# Reshaping a nanobody against a DUF6471 domain protein

Our target is a DUF6471 domain-containing protein from Betaproteobacteria: MNRSPSKSVLLPQSYEAWELTAKELIETEMMRRNIRYKELSRMLEKVGIEESPGQINRKVNRKRFSAAFLLACLVAMGAKTISLE

Our starting binder is a nanobody, numbered sequentially along its chain: EVQLVESGGGVVQPGRSLRLSCAASGFTVSRALMHWVRQAPGKGLEWIGNILQSGITNYNPSLKSLVTISRDDSTNTLYLQMNSLRAEDTAIYYCAREANSDEVDPDSDGIQVYWGKGTLVTVSS

A model of the two together, with the target as the first chain:
């Protein structure tokens, strides 16, 4: 029997799981807006952040980026809010 | 081998609801970032929403009140529930899995995604 959608979200239970969530937040906005790394690189430049497309790719996929990088990426892409639920 | 097979499409009357399924194989659905995307005739791709590995869901703001994304780990299946269907919801619906970090080409300019073949939903009276 297939279960209905309605399961509560399990909060990440480790630092690594929180890092994964942060990566997925960036990727969500990129996918939602069809933004590629070259475009994101240009958008970050407009807010004073120099990151090449390759640097963005590496940071996002290694999940070791600062809170400032996360916020800048989200705002540069036009995100007004994020969902943590 | 990663495979995604959508099903549940068909012809449906306006105002009705429809649930689409995406059966996944070659990976565990709850261990990937999964998306639903659609393409209406003559239009570009429209992102519907996603479900993170954590279970957090995000939706296109224009569709948020009309759709729900969920998954069932016991059947390894992703779902899209669509309510109050209208003619403009006629589209091919795709599920998509993002490549994990260890699968990513470091020279890629974008997010790498595995696509399903899609399932057609036609909303007509």
């Amino acid at each position: 029997m297939n279960r209905s959608p309605s399961k509560s979200v399990l909060l990440p239970q480790s630092y690594e799981a929180w890092e994964l969530t942060a990566k997925e937040l960036i990727e969500t906005e990129m996918m939602r807006r069809n933004i590629r790394y070259k475009e994101l690189s240009r958008m970050l430049e407009k807010v004073g952040i120099e990151e090449s497309p390759g640097q963005i790719n590496r940071k996002v996929n290694r999940k070791r980026f600062s809170a400032a990088f996360l916020l800048a990426c989200l705002v540069a892409m036009g995100a007004k809010t994020i969902s943590l639920e | 081998e990663v495979q995604l097979v959508e099903s549940g499409g068909g012809v449906v009357q306006p105002g009705r609801s429809l649930r689409l399924s995406c059966a996944a194989s070659g990976f565990t659905v709850s261990r990937a970032l999964m998306h639903w995307v659609r393409q209406a005739p003559g239009k570009g791709l429209e992102w519907i929403g996603n479900i993170l590995q954590s279970g957090i869901t995000n939706y296109n703001p224009s569709l948020k009140s009309l759709v729900t994304i969920s998954r069932d780990d016991s059947t390894n299946t992703l779902y899209l529930q669509m309510n109050s269907l209208r003619a403009e919801d006629t589209a091919i619906y795709y599920c998509a899995r993002e490549a994990n970090s260890d699968e990513v080409d470091p020279d890629s300019d974008g997010i790498q995604v595995y696509w399903g073949k899609g399932t057609l939903v036609t909303v007509s009276s």

Let's look at the site. A target helix presents Glu24, Glu27, Thr28 and Met31, the last surrounded by binder His35, Trp47, Val113 and Trp115. The binder's CDR2 loop reaches the target's C-terminal tail, while CDR3 meets target Arg36, Tyr37, Lys38, Asn57 and Asn61.

Every structure and binding change here is computed rather than measured, reflecting how a structure prediction model rates each interface. We compare each mutant with the parent sequence, the best design so far, and carry substitutions forward only when the mutant ranks higher.

## Pro106→Leu

We begin in CDR3 with Pro106→Leu, which is expected to enhance affinity. Leucine keeps the backbone hydrogen bond that proline makes to target Asn57 and also rests against target Asn61. Its longer reach may explain the gain, and Leu106 joins the parent sequence.

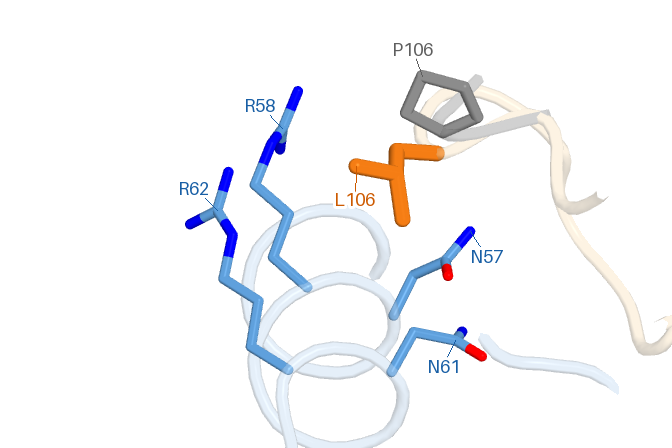
Pro106→Leu near target Asn57 and Asn61, with the old side chain gray, the new one orange and target residues blue. In every panel, a dashed line is a polar contact in that particular model; a bond that most other predictions lack is treated as absent in the text.

## Leu52→Ile, Glu98→Val, Ser101→Asp and Leu106→Glu

With Leu52→Ile, Glu98→Val, Ser101→Asp and Leu106→Glu together, predicted binding is weaker. Binder Ile52 still meets target Glu24, but binder Val98 only grazes target Glu27. The new aspartate forms salt bridges with target Lys23 and Lys63, and the new glutamate with target Arg62. Both positions give up target Asn61, however, and the charge pairs may not repay that loss.

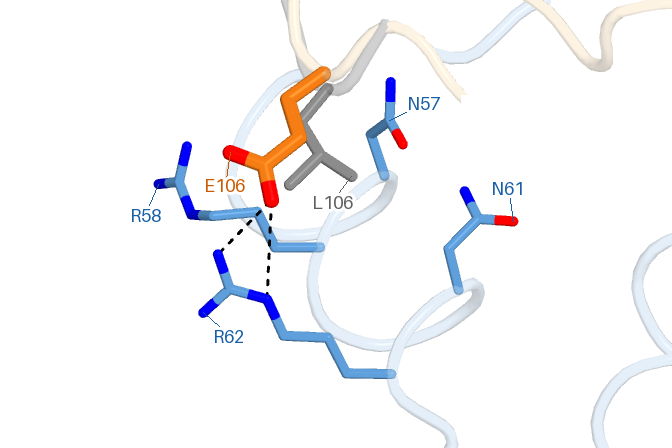
Leu106→Glu with target Asn57, Arg58, Asn61 and Arg62.

## Ser54→Leu, Glu98→Tyr, Asp109→Lys and Gly110→Ile

Combine Ser54→Leu, Glu98→Tyr, Asp109→Lys and Gly110→Ile, and the mutant ranks far lower. In a shifted pose, the tyrosine lies against target Glu27, Met30 and Met31, the leucine leaves target Pro12, and the isoleucine finds no lasting partner. Binder Asp109's salt bridge to target Arg36 disappears, along with its hydrogen bonds to the neighboring backbone. Placing a positive charge near that basic patch is a plausible cause.

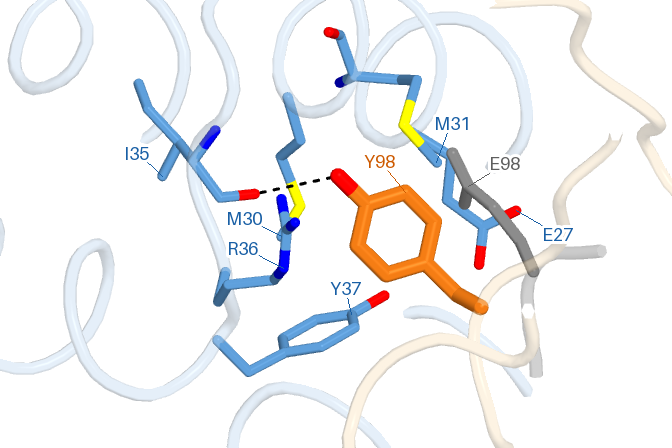
Glu98→Tyr near target Glu27, Met30 and Met31, with the old binder laid onto the new pose.

## Ser101→Arg, Leu106→Ile, Ser108→Lys and Asp109→Ala

Within CDR3, Ser101→Arg, Leu106→Ile, Ser108→Lys and Asp109→Ala are expected to reduce affinity greatly. The pose moves, and binder positions 105, 106 and 108 lose their backbone hydrogen bonds to target Asn57, although the arginine's backbone gains one. Alanine cannot form the salt bridge to target Arg36, so the loop appears to lose several supports at once.

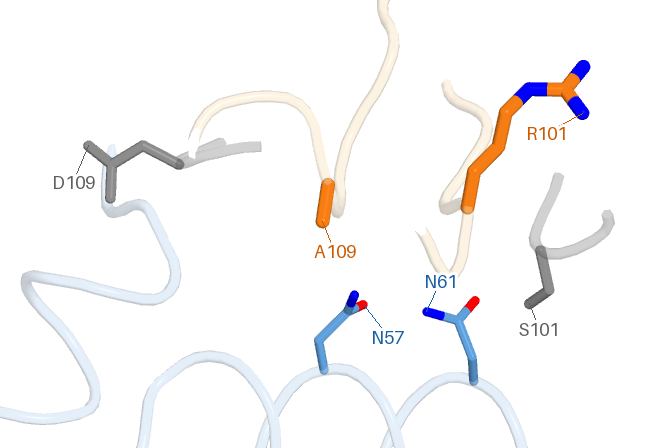
Asp109→Ala and Ser101→Arg with target Asn57 and Asn61, the old binder superimposed on the new pose.

## His35→Met and Thr57→Arg

Pairing His35→Met in CDR1 with Thr57→Arg in CDR2 is computed to be unfavorable. The arginine finds no stable contact, where threonine brushes target Glu85. The methionine still meets target Met31, but binder Trp115 loses that residue and binder Trp47 loses target Thr28, suggesting a disturbed fit along the helix.

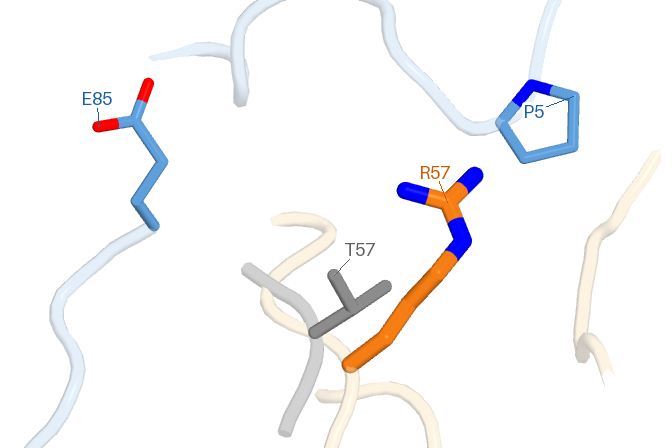
Thr57→Arg with target Pro5 and Glu85.

## His35→Phe

Now take His35→Phe alone: predicted binding is much weaker. Either ring contacts target Met31, and binder Leu33 now joins in, but binder Trp115 again loses its contact. Phenylalanine is larger and lacks histidine's polar nitrogens, so it may fit this cluster poorly, even opposite a hydrophobic partner.

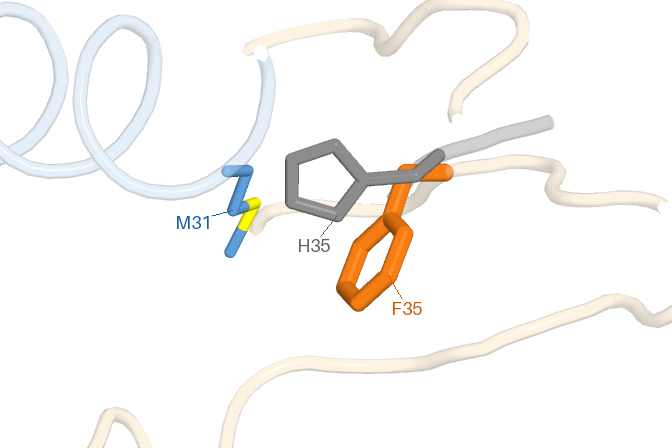
His35→Phe beside target Met31.

## His35→Gln, Leu52→His, Thr57→Lys and Gly110→Gln

The mutant carrying His35→Gln, Leu52→His, Thr57→Lys and Gly110→Gln is expected to be a far weaker binder. It replaces side chains that touch target Met31 and Glu24. Its placement on the target is too uncertain for contacts to explain the result.

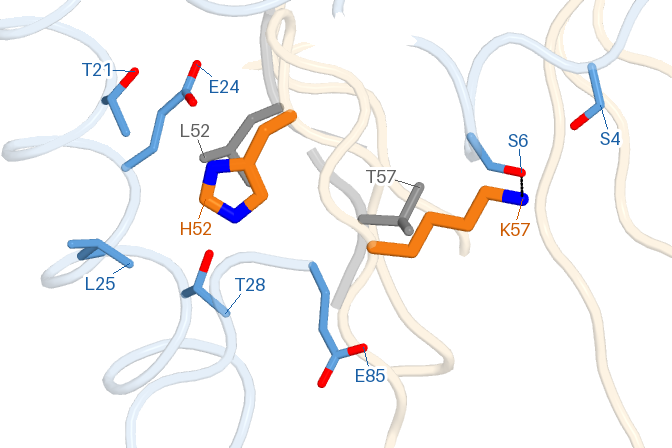
Leu52→His and Thr57→Lys with target residues including Glu24, Thr28 and Glu85.

## Ile56→Lys

In CDR2, Ile56→Lys leaves predicted binding about the same. Isoleucine lies against target Leu84 and Glu85; lysine keeps only the latter and hydrogen-bonds to its backbone. Meanwhile, binder Gln53 loses its side-chain contacts with target Glu24, so gains and losses may cancel.

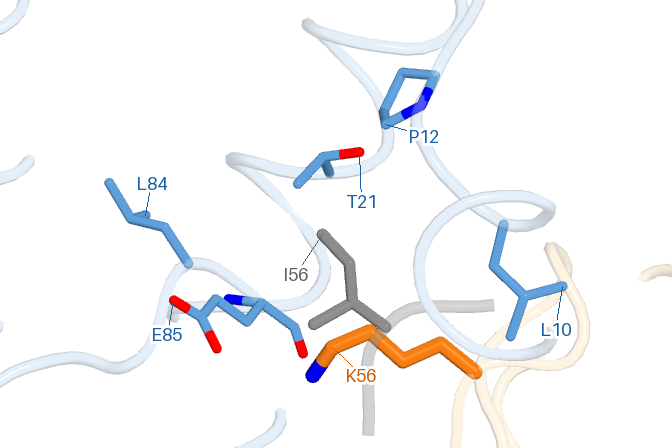
Ile56→Lys near target Leu84 and Glu85.

## Thr57→His and Glu98→Met

Together, Thr57→His and Glu98→Met are computed to be favorable. Binder position 57 goes from a glancing contact to backbone hydrogen bonds with target Ser83 and Glu85. In CDR3, methionine removes a negative charge beside target Glu27, keeps that contact and reaches target Met31. Either a better-held tail or relief of repulsion could account for the gain. Both substitutions enter the parent sequence.

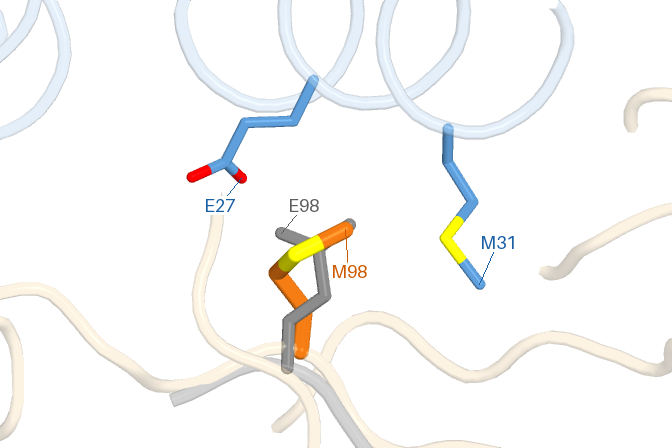
Glu98→Met with target Glu27 and Met31.

## Ala99→Tyr

With Ala99→Tyr in CDR3, the ranking hardly moves. Alanine just brushes target Lys23, and the larger tyrosine finds no consistent partner. Nearby, binder Asn100 gains a hydrogen bond to target Glu27 while binder Ser101 loses target Asn61, apparently an even trade.

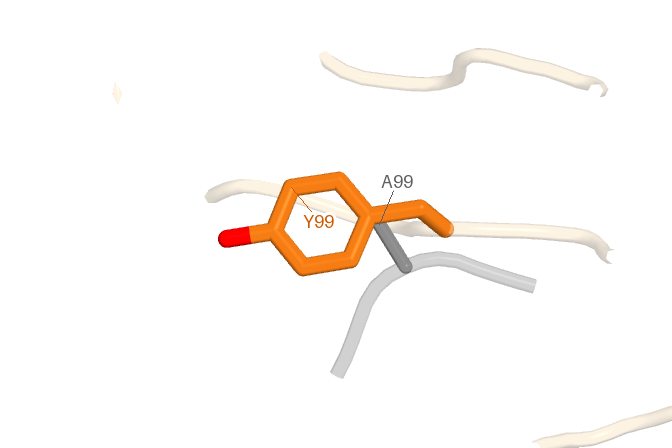
Ala99→Tyr, with no target residue close enough to draw.

## Leu33→Ser and Ser101→Asp

Leu33→Ser with Ser101→Asp is expected to reduce affinity sharply. In CDR1, the small serine scarcely reaches target Glu24, against which leucine rests. In CDR3, aspartate loses the hydrogen bond to the backbone of target Asn61. Two separate parts of the interface loosen, and we cannot apportion the cost.

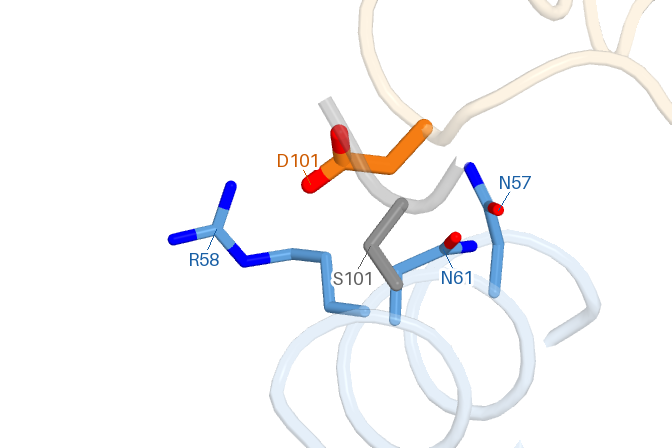
Ser101→Asp near target Asn57, Arg58 and Asn61, with the old binder overlaid on the new pose.

## Leu52→Phe and Ala99→Pro

For Leu52→Phe plus Ala99→Pro, predicted binding is essentially unchanged. Phenylalanine extends from target Glu24 to Thr21 and Leu25, while proline, like alanine, only skims target Lys23. Binder Gln53 and His57 lose hydrogen bonds to target Glu24 and Ser83 respectively, perhaps offsetting the broader packing.

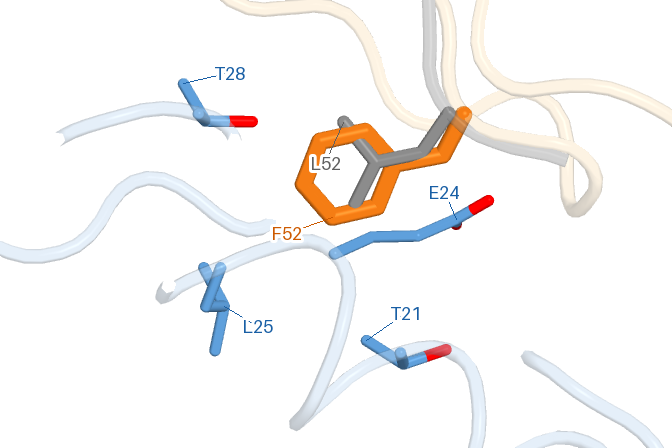
Leu52→Phe among target Thr21, Glu24, Leu25 and Thr28.

## Leu52→Asn and Val104→Gln

Making two side chains polar, Leu52→Asn and Val104→Gln, gives a mutant that ranks lower. The asparagine adds a hydrogen bond to target Glu24, but the pose changes and binder Gln53 loses its hold on that residue. The glutamine gives up valine's contact with target Asn61. The new hydrogen bond seems too little compensation.

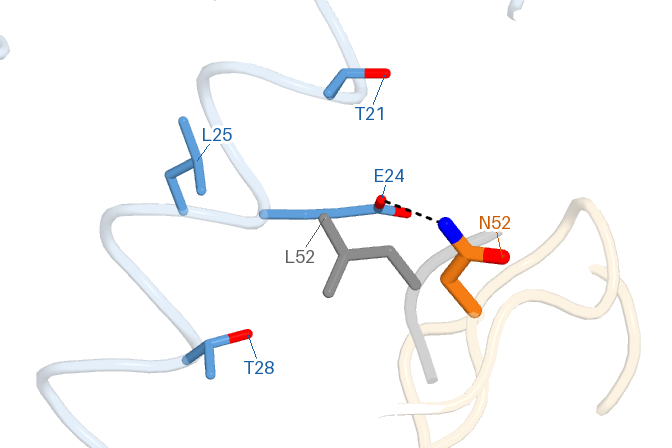
Leu52→Asn with target Thr21, Glu24, Leu25 and Thr28.

## Asp109→Glu

Lengthening an acid, Asp109→Glu, is computed to be about neutral. Glutamate preserves the salt bridge to target Arg36 and still bonds to the backbone of target Tyr37 and Lys38. Alongside the lysine and alanine mutants, this suggests that charge matters more here than length.

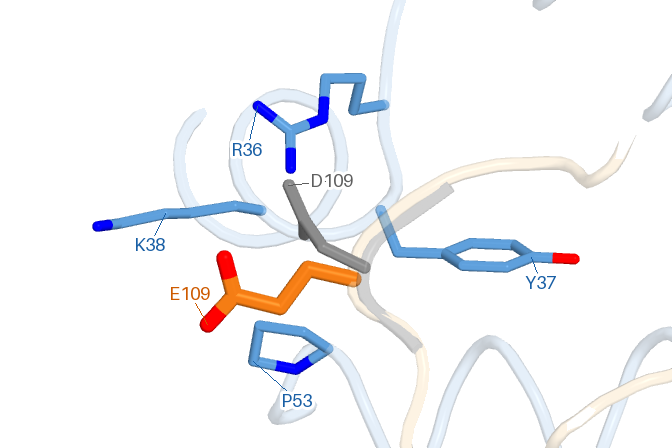
Asp109→Glu near target Arg36, Tyr37 and Lys38.

## Met98→Leu

After Met98→Leu, the mutant ranks about level with the parent sequence. Leucine keeps the contact with target Glu27 but not Met31. That extra reach therefore looks dispensable, and any benefit of methionine may come from meeting the glutamate without repelling it.

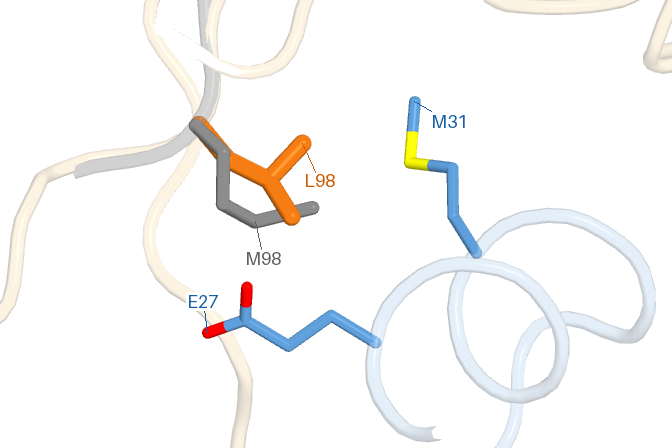
Met98→Leu with target Glu27 and Met31.

## Leu52→Val and Ile56→Pro

Back in CDR2, Leu52→Val and Ile56→Pro weaken predicted binding. Valine still touches target Glu24, but proline retains only Glu85 of the target's Ser83 to Glu85 stretch. The binder repositions, and its Gln53 side chain loses target Glu24. Shorter side chains or proline's constrained backbone could be responsible.

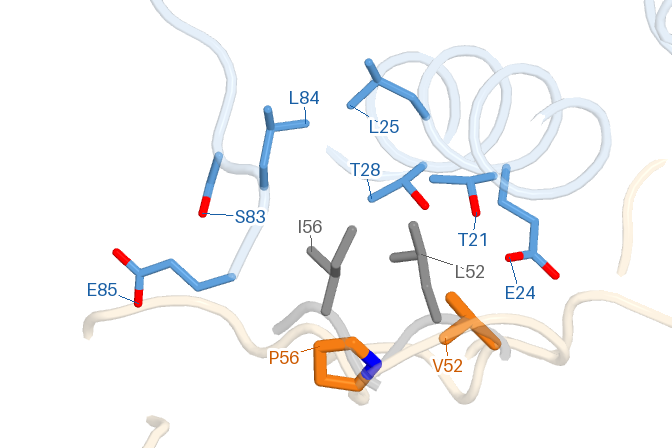
Ile56→Pro and Leu52→Val with target residues including Glu24, Ser83, Leu84 and Glu85.

## Ser54→Val

In the same loop, Ser54→Val is expected to leave affinity much as it is. Both side chains sit against target Pro12. Binder Ser101 and Leu106 add contacts with target Asn61, without evident benefit.

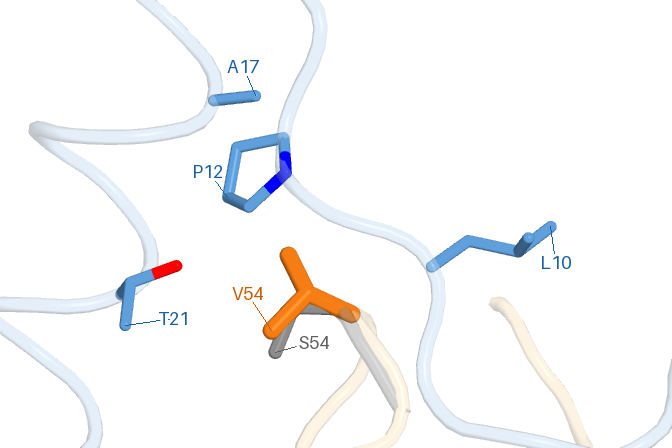
Ser54→Val near target Leu10, Pro12, Ala17 and Thr21.

## Asn50→Ser, Ala99→Tyr, Asn100→Asp and Ser108→Ala

With Asn50→Ser, Ala99→Tyr, Asn100→Asp and Ser108→Ala, the mutant is expected to be a stronger binder. The serine loses asparagine's hydrogen bond to target Thr28, the tyrosine and aspartate make little or no contact, and the alanine keeps the backbone bond to target Asn57. Binder Asn58 gains a hydrogen bond to the backbone of target Ser83, while some packing is lost elsewhere. These contacts do not clearly explain the gain. All four substitutions pass into the parent sequence.

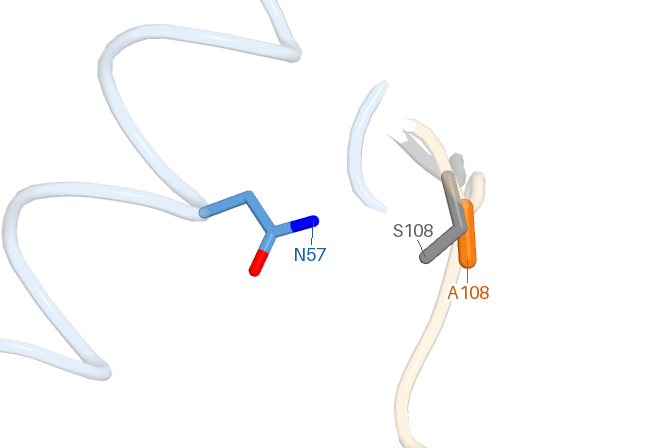
Ser108→Ala beside target Asn57.

## Leu33→Asn, His57→Thr, Met98→Val and Ser101→Asp

The combination of Leu33→Asn, His57→Thr, Met98→Val and Ser101→Asp is computed to be highly unfavorable. The asparagine adds a hydrogen bond to target Glu27, which the valine hardly reaches, and the threonine's backbone bonds to target Glu85 instead of Ser83. The aspartate trades target Asn61 for salt bridges with target Lys23 and Lys63, and binder Trp115 loses target Met31. Those losses apparently outweigh the new polar contacts.

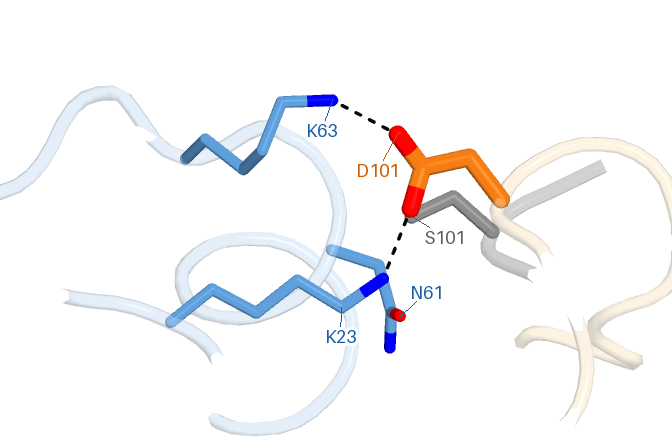
Ser101→Asp with target Lys23, Asn61 and Lys63.

## The resulting design and what the target favors

The best design overall is: EVQLVESGGGVVQPGRSLRLSCAASGFTVSRALMHWVRQAPGKGLEWIGSILQSGIHNYNPSLKSLVTISRDDSTNTLYLQMNSLRAEDTAIYYCARMYDSDEVDLDADGIQVYWGKGTLVTVSS

It carries Asn50→Ser, Thr57→His, Glu98→Met, Ala99→Tyr, Asn100→Asp, Pro106→Leu and Ser108→Ala. It ranks far higher than the start, and its interface is predicted with confidence.

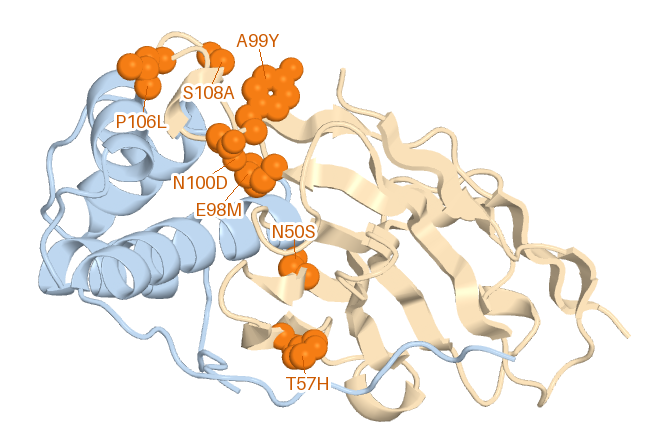
The final complex, with the target pale blue, the binder pale orange and side chains that differ from the start as orange spheres.

So what should we take away? Along the target helix, the predictions favor keeping binder His35, Trp47 and Trp115 around target Met31, and binder Leu33, Gln53 and a leucine or phenylalanine at 52 against target Glu24. Opposite target Glu27, they favor an uncharged methionine or leucine at binder position 98. At the target's tail, they favor binder Ile56, His57 and Asn58 supplying packing and hydrogen bonds.

In CDR3, the predictions favor an acid at 109 for target Arg36, serine at 101 and valine at 104 for target Asn61, leucine over proline at 106, and a backbone positioned to bond with target Asn57. Binder positions 54 and 99 look more tolerant.

The clearest thing to avoid is phenylalanine at binder position 35. Every mutant that puts aspartate at 101 or removes the acid at 109 also ranks lower, though always with other substitutions present. Across this surface, the predictions favor preserving the existing fit over trading it for new salt bridges.